# Substitutions at the interface of a minibinder with Spiroplasma RimM

## Sequences and site

The target was ribosome maturation factor RimM from an unclassified Spiroplasma, possibly a single domain of it: MQYLEIAKIINTHGLLGEVKVLCNYYGQNFTKWKSNQIVYLKNNDDYQALTISKVRQHKNFLLVTFATYNKIDSVLFMKNKSLVIIDEENLSDPNFLFQNLIGYQAINNADKEVLGEIVALIDNNHTGLWQVQNQAGKTFYVPNNQFFITKVDQTKKIAYLNLISGMFNYE

The starting design was a 64-residue helical minibinder: MDEEAKEYVKGSKDGAKKAFKILIKQFKKSIKKNKEIKELIKKIIIFQFGISEEEVEKTFDEIV

In silico complex, binder last:
């Protein structure tokens, strides 16, 4: 399951469990800042589901409370941690490996044709696009999810890709 | 708002818009002629890269 960071908790606010939330661009476009919606607190490599209780605007921040977290002592641990959301369409497996694929050979999983080499990651909040370049120097981009990257062989440094129309539309 | 907070917001916006432009350029013809690919790419742009549904719908309507 892939996570998209939408905000950071930058401080507590008051005594009743409000936290001051700074939204990034994705969080500003997130339409579910409202009661009973779920976001996840990223704690190192762990993700804790939090149910939004109340949300209100405060200058350039949101003031958010979470169900069961109703006093300052219960939210101090959240300070400086990120809030993330999950891929609702299951485009990503929660156990999908976020490894560096730069230098890997890209192979069409259907017919085992060599497509090229993965030469860059256009990182977008840990989800990103892999740039694949063939021997002619043409490139295409592969979203970093399990629909497009079906198998990775770490020993041989091969990424097996599921291609769809548009991925061969080079210049 | 301090400079770190401003850079945090700006950096996420720049990355999202870059991914959006790349995917539109790569898949434009397929989006136009294949409804299943259109819906898949739309979901990727909205859900994985966080572009607003309104902006994506507007851009996709202009392609068609």
């Amino acid at each position: 399951m892939q996570y998209l960071e939408i905000a950071k908790i930058i401080n507590t606010h008051g005594l009743l469990g409000e936290v001051k939330v700074l939204c990034n661009y994705y969080g500003q476009n997130f339409t579910k800042w409202k009661s009973n919606q779920i976001v996840y607190l990223k704690n190192n490599d762990d993700y804790q589901a939090l149910t939004i209780s109340k949300v209100r605007q405060h200058k350039n921040f949101l003031l958010v409370t979470f169900a069961t977290y109703n006093k300052i002592d219960s939210v101090l641990f959240m300070k400086n941690k990120s809030l993330v959301i999950i891929d609702e369409e299951n485009l990503s497996d929660p156990n999908f490996l976020f490894q560096n694929l730069i230098g890997y050979q890209a192979i069409n999983n259907a017919d085992k044709e060599v497509l090229g080499e993965i030469v860059a990651l256009i990182d977008n909040n840990h989800t990103g696009l892999w740039q694949v370049q063939n021997q002619a120097g043409k490139t295409f981009y592969v979203p970093n999810n399990q629909f497009f990257i079906t198998k990775v062989d770490q020993t041989k440094k091969i990424a097996y890709l599921n291609l769809i129309s548009g991925m061969f539309n080079y210049e | 708002m301090d400079e770190e907070a401003k850079e945090y917001v700006k950096g996420s916006k720049d990355g999202a818009k870059k991914a959006f432009k790349i995917l539109i350029k790569q898949f434009k013809k397929s989006i136009k002629k294949n409804k299943e690919i259109k819906e898949l790419i739309k979901k990727i742009i909205i859900f994985q890269f966080g572009i607003s549904e309104e902006e994506v719908e507007k851009t996709f309507d202009e392609i068609v």

Binder helix 1 lay against target Leu22, Asn24 and Tyr25. Helices 2 and 3 covered a largely hydrophobic surface that included target Leu129, Tyr141, Pro143, Phe148 and Met167, bordered by polar loops. All structures and binding outcomes were computed predictions, not measurements. Each mutant was made from, and compared with, the best design so far, called the reference. Substitutions always refer to the binder.

## The first loop and helix 2

Mutant p.Asp2Ser/p.Ser12Asn/p.Ala16Gly/p.Ser30Glu had higher predicted affinity and became the reference. Binder positions 12 and 16 left target Tyr25 and Tyr26: Asn12 packed on target Thr127, and the Gly16 backbone hydrogen-bonded to target Asp123 and Thr127. Glycine's flexibility may have let the loop reach these partners, although no substitution was tested alone. Binder Glu30 kept a hydrogen bond to target Ser165, and position 2 remained without steady contact.

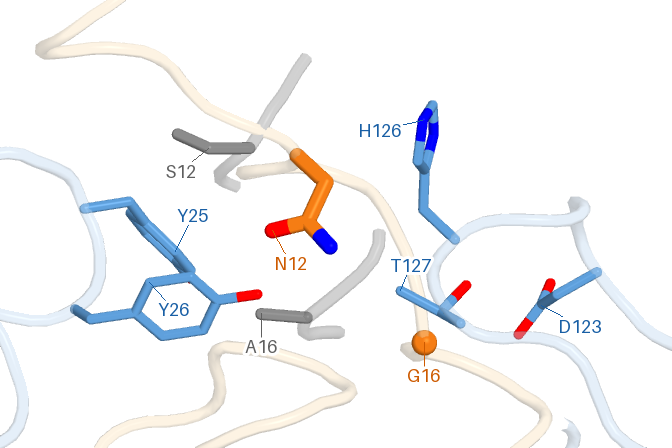
p.Ser12Asn and p.Ala16Gly near target Tyr25, Asp123 and Thr127, with old side chains gray, new ones orange and target residues blue. The close-ups each come from a single predicted structure, whose polar contacts are dashed; a bond that most other predictions lack is treated as absent in the text.

For p.Lys18Tyr/p.Ala19Phe/p.Gln26Leu/p.Glu30Val, the modelled interaction was much weaker, with no reliable placement. In the reference, binder Ala19 sat against target Asp123 and Leu129, perhaps leaving little room for a ring. Binder Gln26 hydrogen-bonded to the backbone of target Tyr141 and Met167, which a leucine side chain cannot do.

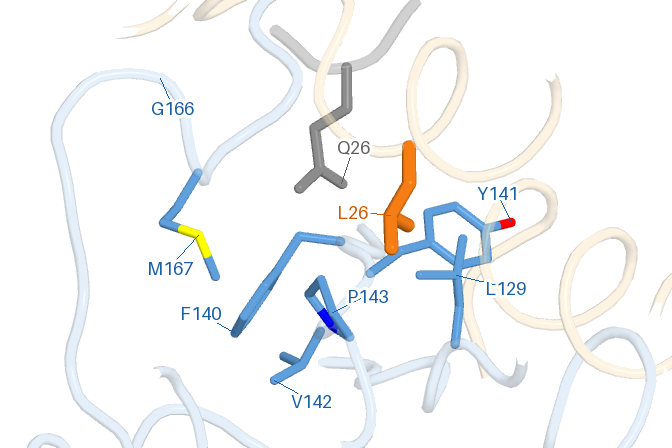
p.Gln26Leu overlaid on the reference pose, near target Phe140, Tyr141 and Met167.

Mutant p.Ala19Ser/p.Gln26Lys/p.Phe27Leu/p.Phe49Tyr greatly underperformed in silico, and its position was uncertain. Binder Phe27 had packed on target Ile164, Gly166 and Met167, and binder Phe49 on target Thr127 and Leu129. The new hydroxyls may have been unwelcome beside that leucine, and lysine cannot both donate and accept hydrogen bonds as glutamine does.

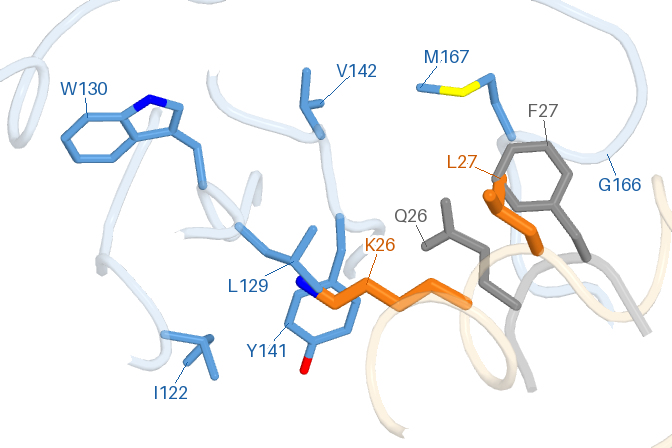
p.Gln26Lys and p.Phe27Leu overlaid on the reference pose, near target Leu129, Tyr141 and Met167.

## Helices 2 and 3

With p.Phe27Gly/p.Ile46Val/p.Gln48Asp/p.Ser52Pro, predicted affinity was lower and the binder adopted a different pose. Binder Gly27 only grazed target Met167, giving up the ring's packing. Binder Val46 moved from target Phe30 to Lys8 and Leu22. Binder Asp48 kept a hydrogen bond to target Asn145 but lacked glutamine's bond to the Asn144 backbone.

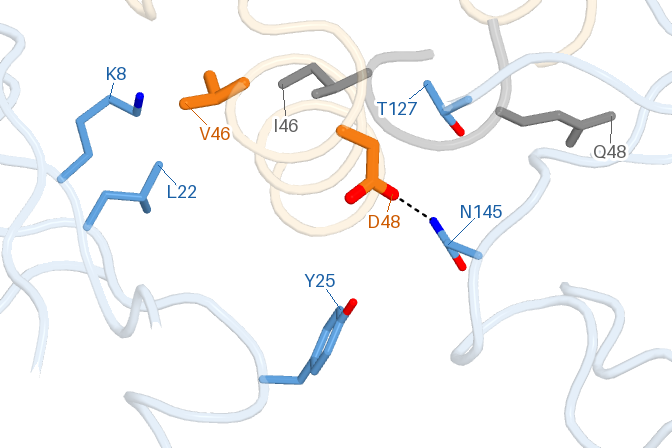
p.Gln48Asp and p.Ile46Val in the mutant's pose, near target Lys8, Leu22, Thr127 and Asn145.

Mutant p.Lys17Ala/p.Ile22Thr/p.Glu30Asp/p.Glu53Gln was far less likely to bind, by the model. Binder Thr22 still touched target Leu129 and Tyr141, and Asp30 still bonded to target Ser165. However, binder Gly16 lost its bond to target Asp123, and Gln26 its bond to the target Met167 backbone. Threonine may have suited the hydrophobic patch poorly, but the contacts only partly explained so large a drop.

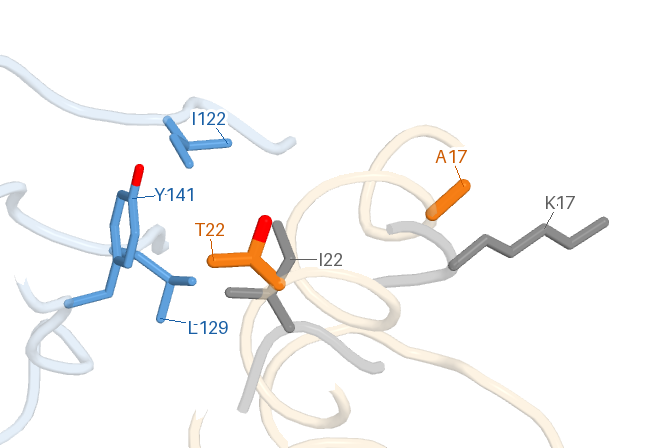
p.Ile22Thr and p.Lys17Ala, with target Ile122, Leu129 and Tyr141.

Mutant p.Val9Pro/p.Gln26Asn/p.Ile44Leu/p.Phe47Met had much lower predicted affinity and could not be placed with confidence. Proline probably disturbed helix 1, where the Val9 backbone had bonded to target Tyr25 and Gln28. Also altered were binder Ile44, which had packed on target Pro143 and Phe148, and binder Phe47, which had lain among target Leu4, Phe30, Ile85 and Leu91.

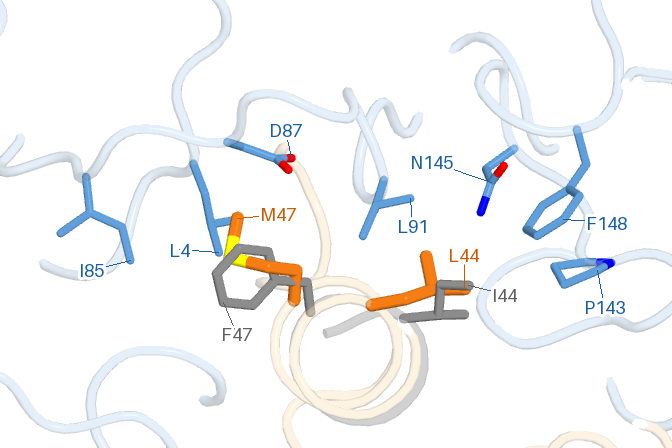
p.Phe47Met and p.Ile44Leu overlaid on the reference pose, near target Leu91, Pro143 and Phe148.

For p.Lys13Arg/p.Glu30Leu/p.Lys43Thr/p.Gln48His, the modelled interaction weakened and the pose shifted. Binder Leu30 packed on target Met167 in place of the Ser165 hydrogen bond. Binder position 13 lost target Tyr25, and position 43 lost its salt bridge to target Glu89. New bonds from binder His48 to the backbone of target Thr127 and Gly128 apparently did not compensate.

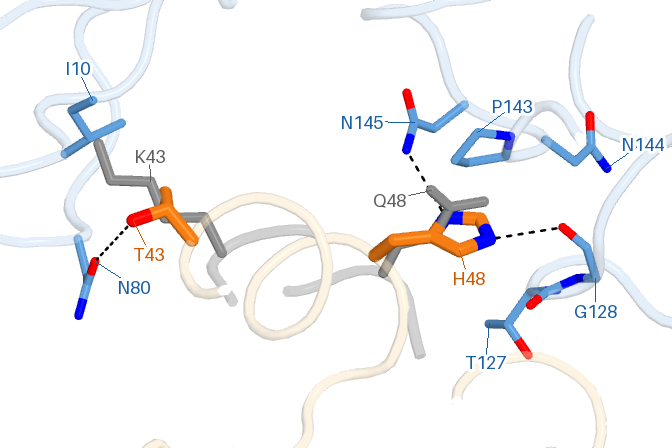
p.Gln48His and p.Lys43Thr in the mutant's pose, with target Thr127, Gly128 and Asn145.

Mutant p.Ala5Leu/p.Phe27Leu/p.Lys43His/p.Ile51Val underperformed by a wide margin in silico, in a shifted pose. Binder Leu27 kept target Gly166 and Met167 but missed Ile164, while binder His43 exchanged the salt bridge for packing on target Leu22. Glycine at position 27 had accompanied a smaller decline, so lost bulk there was unlikely to be the whole cause.

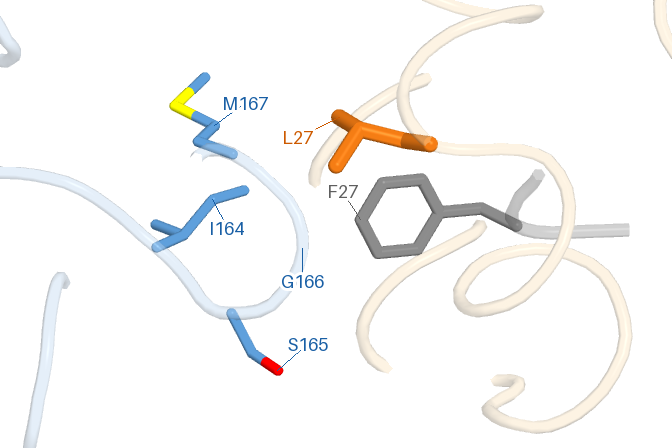
p.Phe27Leu in the mutant's pose, beside target Ile164, Gly166 and Met167.

## Helix 1 and neighbouring contacts

With p.Tyr8Asp/p.Val9Ala/p.Lys18Glu/p.Glu30Asp, predicted affinity fell sharply and the pose shifted. Binder Tyr8 had bonded to target Glu5 and packed along Lys8, Leu22 and Asn24, but neither Asp8 nor Ala9 held a steady contact. Binder Glu18 lost a backbone bond to target Asp123, possibly through charge repulsion.

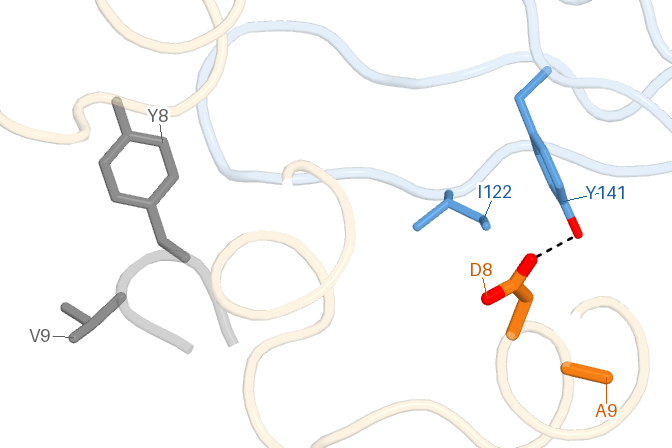
p.Tyr8Asp and p.Val9Ala in the mutant's pose, with target Ile122 and Tyr141.

Mutant p.Lys13Phe/p.Ile22Glu/p.Glu30Phe/p.Phe49Trp was much less likely to bind, by the model, and had no dependable pose. Glutamate put a charge where binder Ile22 had packed on target Leu129 and Tyr141, consistent with that patch preferring a nonpolar partner. Tryptophan may also have crowded the space binder Phe49 occupied beside target Thr127.

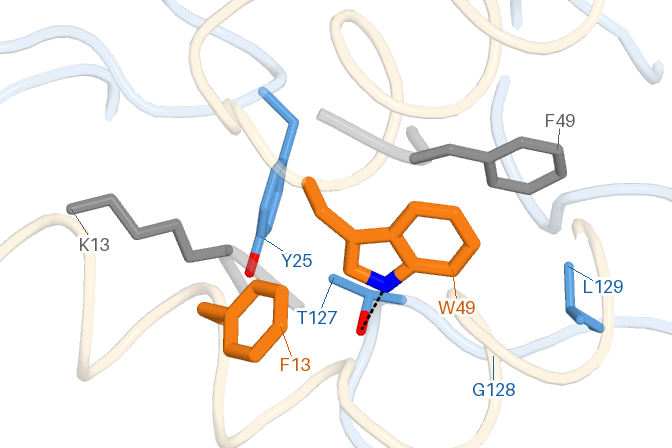
p.Phe49Trp and p.Lys13Phe, with target Tyr25, Thr127 and Leu129.

For p.Lys10Arg/p.Gly16Pro/p.Gln26Asn/p.Glu53Gln, the modelled interaction became far weaker and the placement was unresolved. Proline lacks a backbone NH and may have disrupted the bonds from binder position 16 to target Asp123 and Thr127. Asparagine retains the amide of binder Gln26 but may have been too short to reach the target backbone.

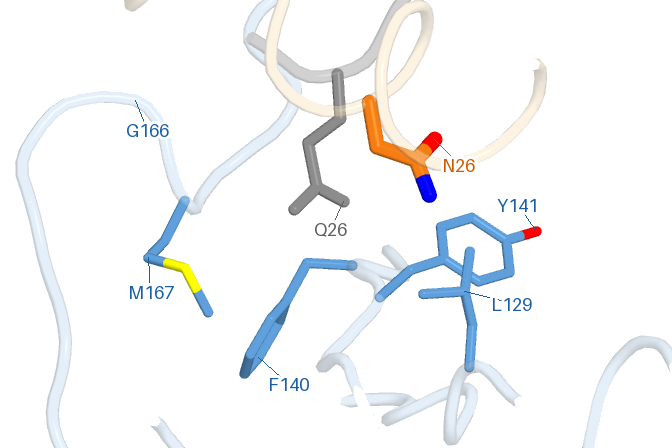
p.Gln26Asn overlaid on the reference pose, near target Phe140, Tyr141 and Met167.

Mutant p.Lys13Val/p.Lys18Gln/p.Leu23Met/p.Phe47Leu underperformed in silico. Binder Met23 preserved packing on target Leu129 and Pro143, and Val13 packed on target Tyr25 and Tyr26. Binder Leu47 retained target Phe30 and Leu91 but lost Leu4, Ile85 and Asp87, suggesting that it covered this surface less well than the ring. The bond from binder Gly16 to target Asp123 also disappeared.

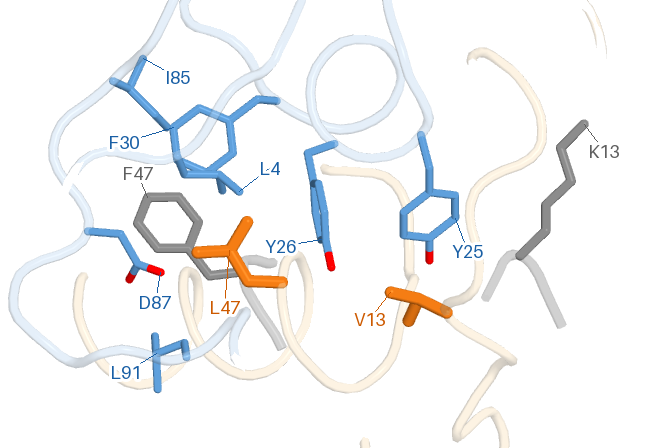
p.Phe47Leu and p.Lys13Val, with target Tyr25, Phe30, Ile85 and Leu91.

## Helix 3 and the following loop

With p.Val9Leu/p.Glu30Gln/p.Leu40Trp/p.Gly50Pro, predicted affinity was far lower, and no trustworthy pose emerged. Tryptophan may have been too large where binder Leu40 had packed on target Glu89 and Phe147. Proline would have constrained the loop in which the binder Gly50 backbone had bonded to target Tyr25 and Asn29.

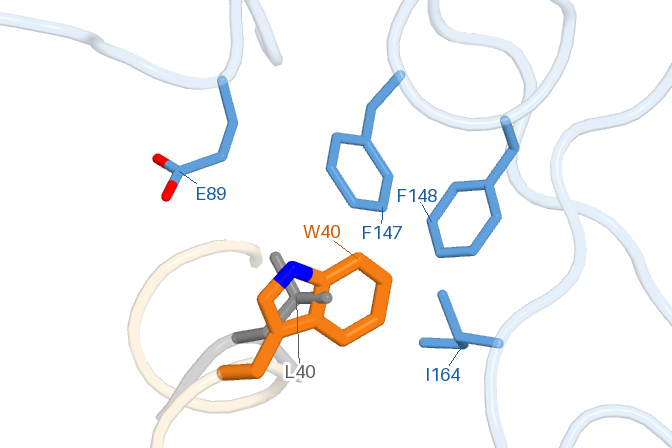
p.Leu40Trp overlaid on the reference pose, near target Glu89, Phe147 and Ile164.

Mutant p.Val9Leu/p.Ile46Val/p.Phe47His/p.Ile51Val was less likely to bind, by the model, and its pose shifted. The more polar binder His47 gave up phenylalanine's hydrophobic packing and made only a backbone bond to target Tyr25. Binder Val46 lost target Phe30, and Leu9 kept target Leu22 without valine's backbone bonds.

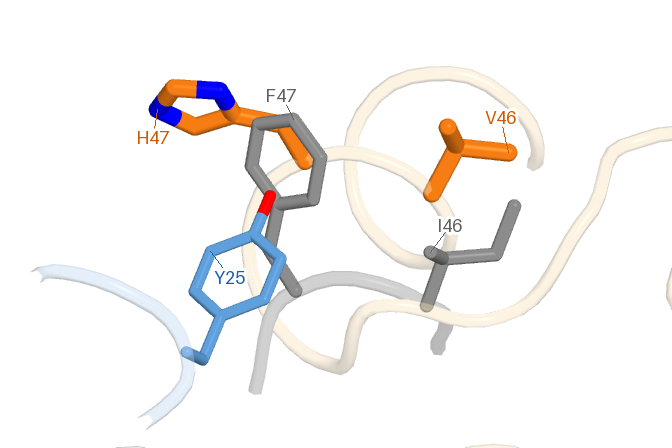
p.Phe47His and p.Ile46Val in the mutant's pose, with target Tyr25.

For p.Tyr8Lys/p.Phe20Met/p.Glu30Gln/p.Gln48Asp, the modelled interaction was weaker, in a different pose. Binder Lys8 retained none of tyrosine's contacts, and Gln30 left target Ser165 for the backbone of Met167 and Asn169. Binder Asp48 bonded to target Tyr25, Thr127 and Asn145, which apparently did not offset the other changes.

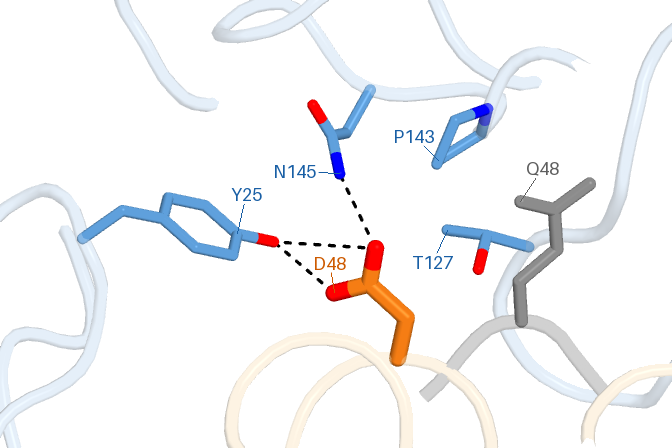
p.Gln48Asp in the mutant's pose, near target Tyr25, Thr127 and Asn145.

Mutant p.Ala19Asn/p.Ile46Ser/p.Phe47Met/p.Gln48Lys fared far worse in silico, with no clear binding position. Asparagine added a polar group at binder position 19, beside target Leu129. Serine and methionine replaced binder residues that had packed on target Phe30, and lysine may have suited target Asn145 less well than glutamine.

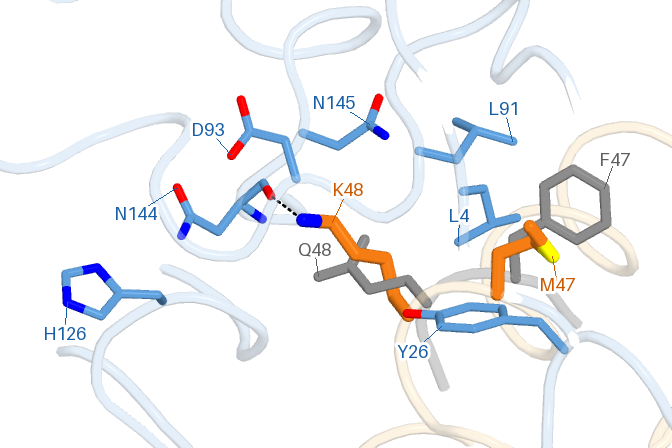
p.Gln48Lys and p.Phe47Met overlaid on the reference pose, near target Leu91, Asn144 and Asn145.

Mutant p.Lys28Arg/p.Lys43Phe/p.Gln48Asp/p.Glu55Lys had higher predicted affinity and became the reference. In a shifted pose, binder Phe43 traded the salt bridge for packing on target Leu22, Cys23 and Gln28. Binder Asp48 bonded to target Asn145 and, through its backbone, Thr127. Binder Ile22, Lys25 and Gln26 gained target Tyr170, while binder Tyr8 lost target Glu5. Binder Arg28 and Lys55 made no steady contact. Asp48 had also appeared in weaker mutants, so the new ring was a plausible, though unisolated, contributor.

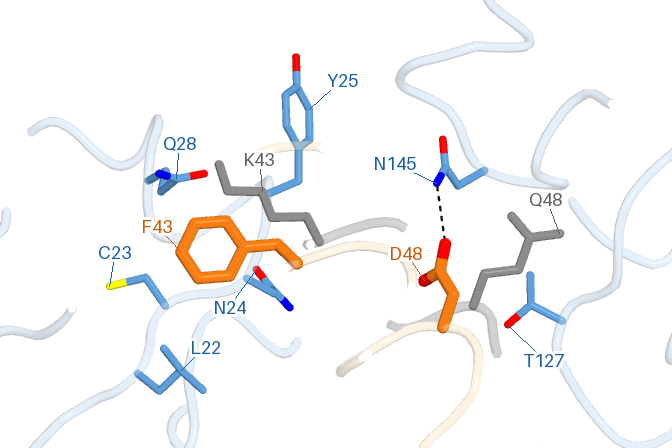
p.Gln48Asp and p.Lys43Phe in the mutant's pose, near target Leu22, Gln28, Thr127 and Asn145.

## What the target wants from a binder

The best design combined the first and last sets of substitutions, with a confidently modelled interface and far higher predicted affinity than the start: MSEEAKEYVKGNKDGGKKAFKILIKQFRKEIKKNKEIKELIKFIIIFDFGISEEKVEKTFDEIV

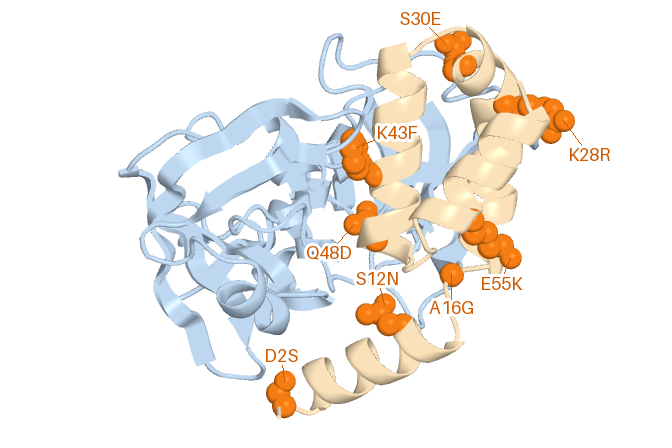
The whole final complex, with the target pale blue, the binder pale orange and side chains that differ from the start as orange spheres.

The predictions favored an interface carried by helices 2 and 3; helix 1 made no steady contact in the final pose. Because substitutions were always grouped, preferences at single positions remained inferences.

On helix 2, the model favored small, nonpolar Ala19 and hydrophobic Ile22 against target Leu129, where binder Leu23 also packed. It favored Gln26, whose amide reached the backbone of target Tyr141 and Met167, aromatic Phe27 against target Ile164 and Met167, and Glu30 bonding to target Ser165.

On helix 3, it favored aliphatic Leu40 and Ile44 against target Phe147, Phe148 and Pro143. Binder Phe43, Ile46 and Phe47 supplied nonpolar bulk around target Leu22 and Asn24, and Phe49 packed on target Leu129. Position 48 suited a hydrogen-bonding partner for target Asn145, whereas the salt bridge to target Glu89 was dispensable.

The predictions disfavored mutants that replaced binder Ala19 or Gln26, made position 22 polar, removed the phenylalanine at 27, 47 or 49, or put proline in helix 1 or in place of the loop glycines at 16 and 50.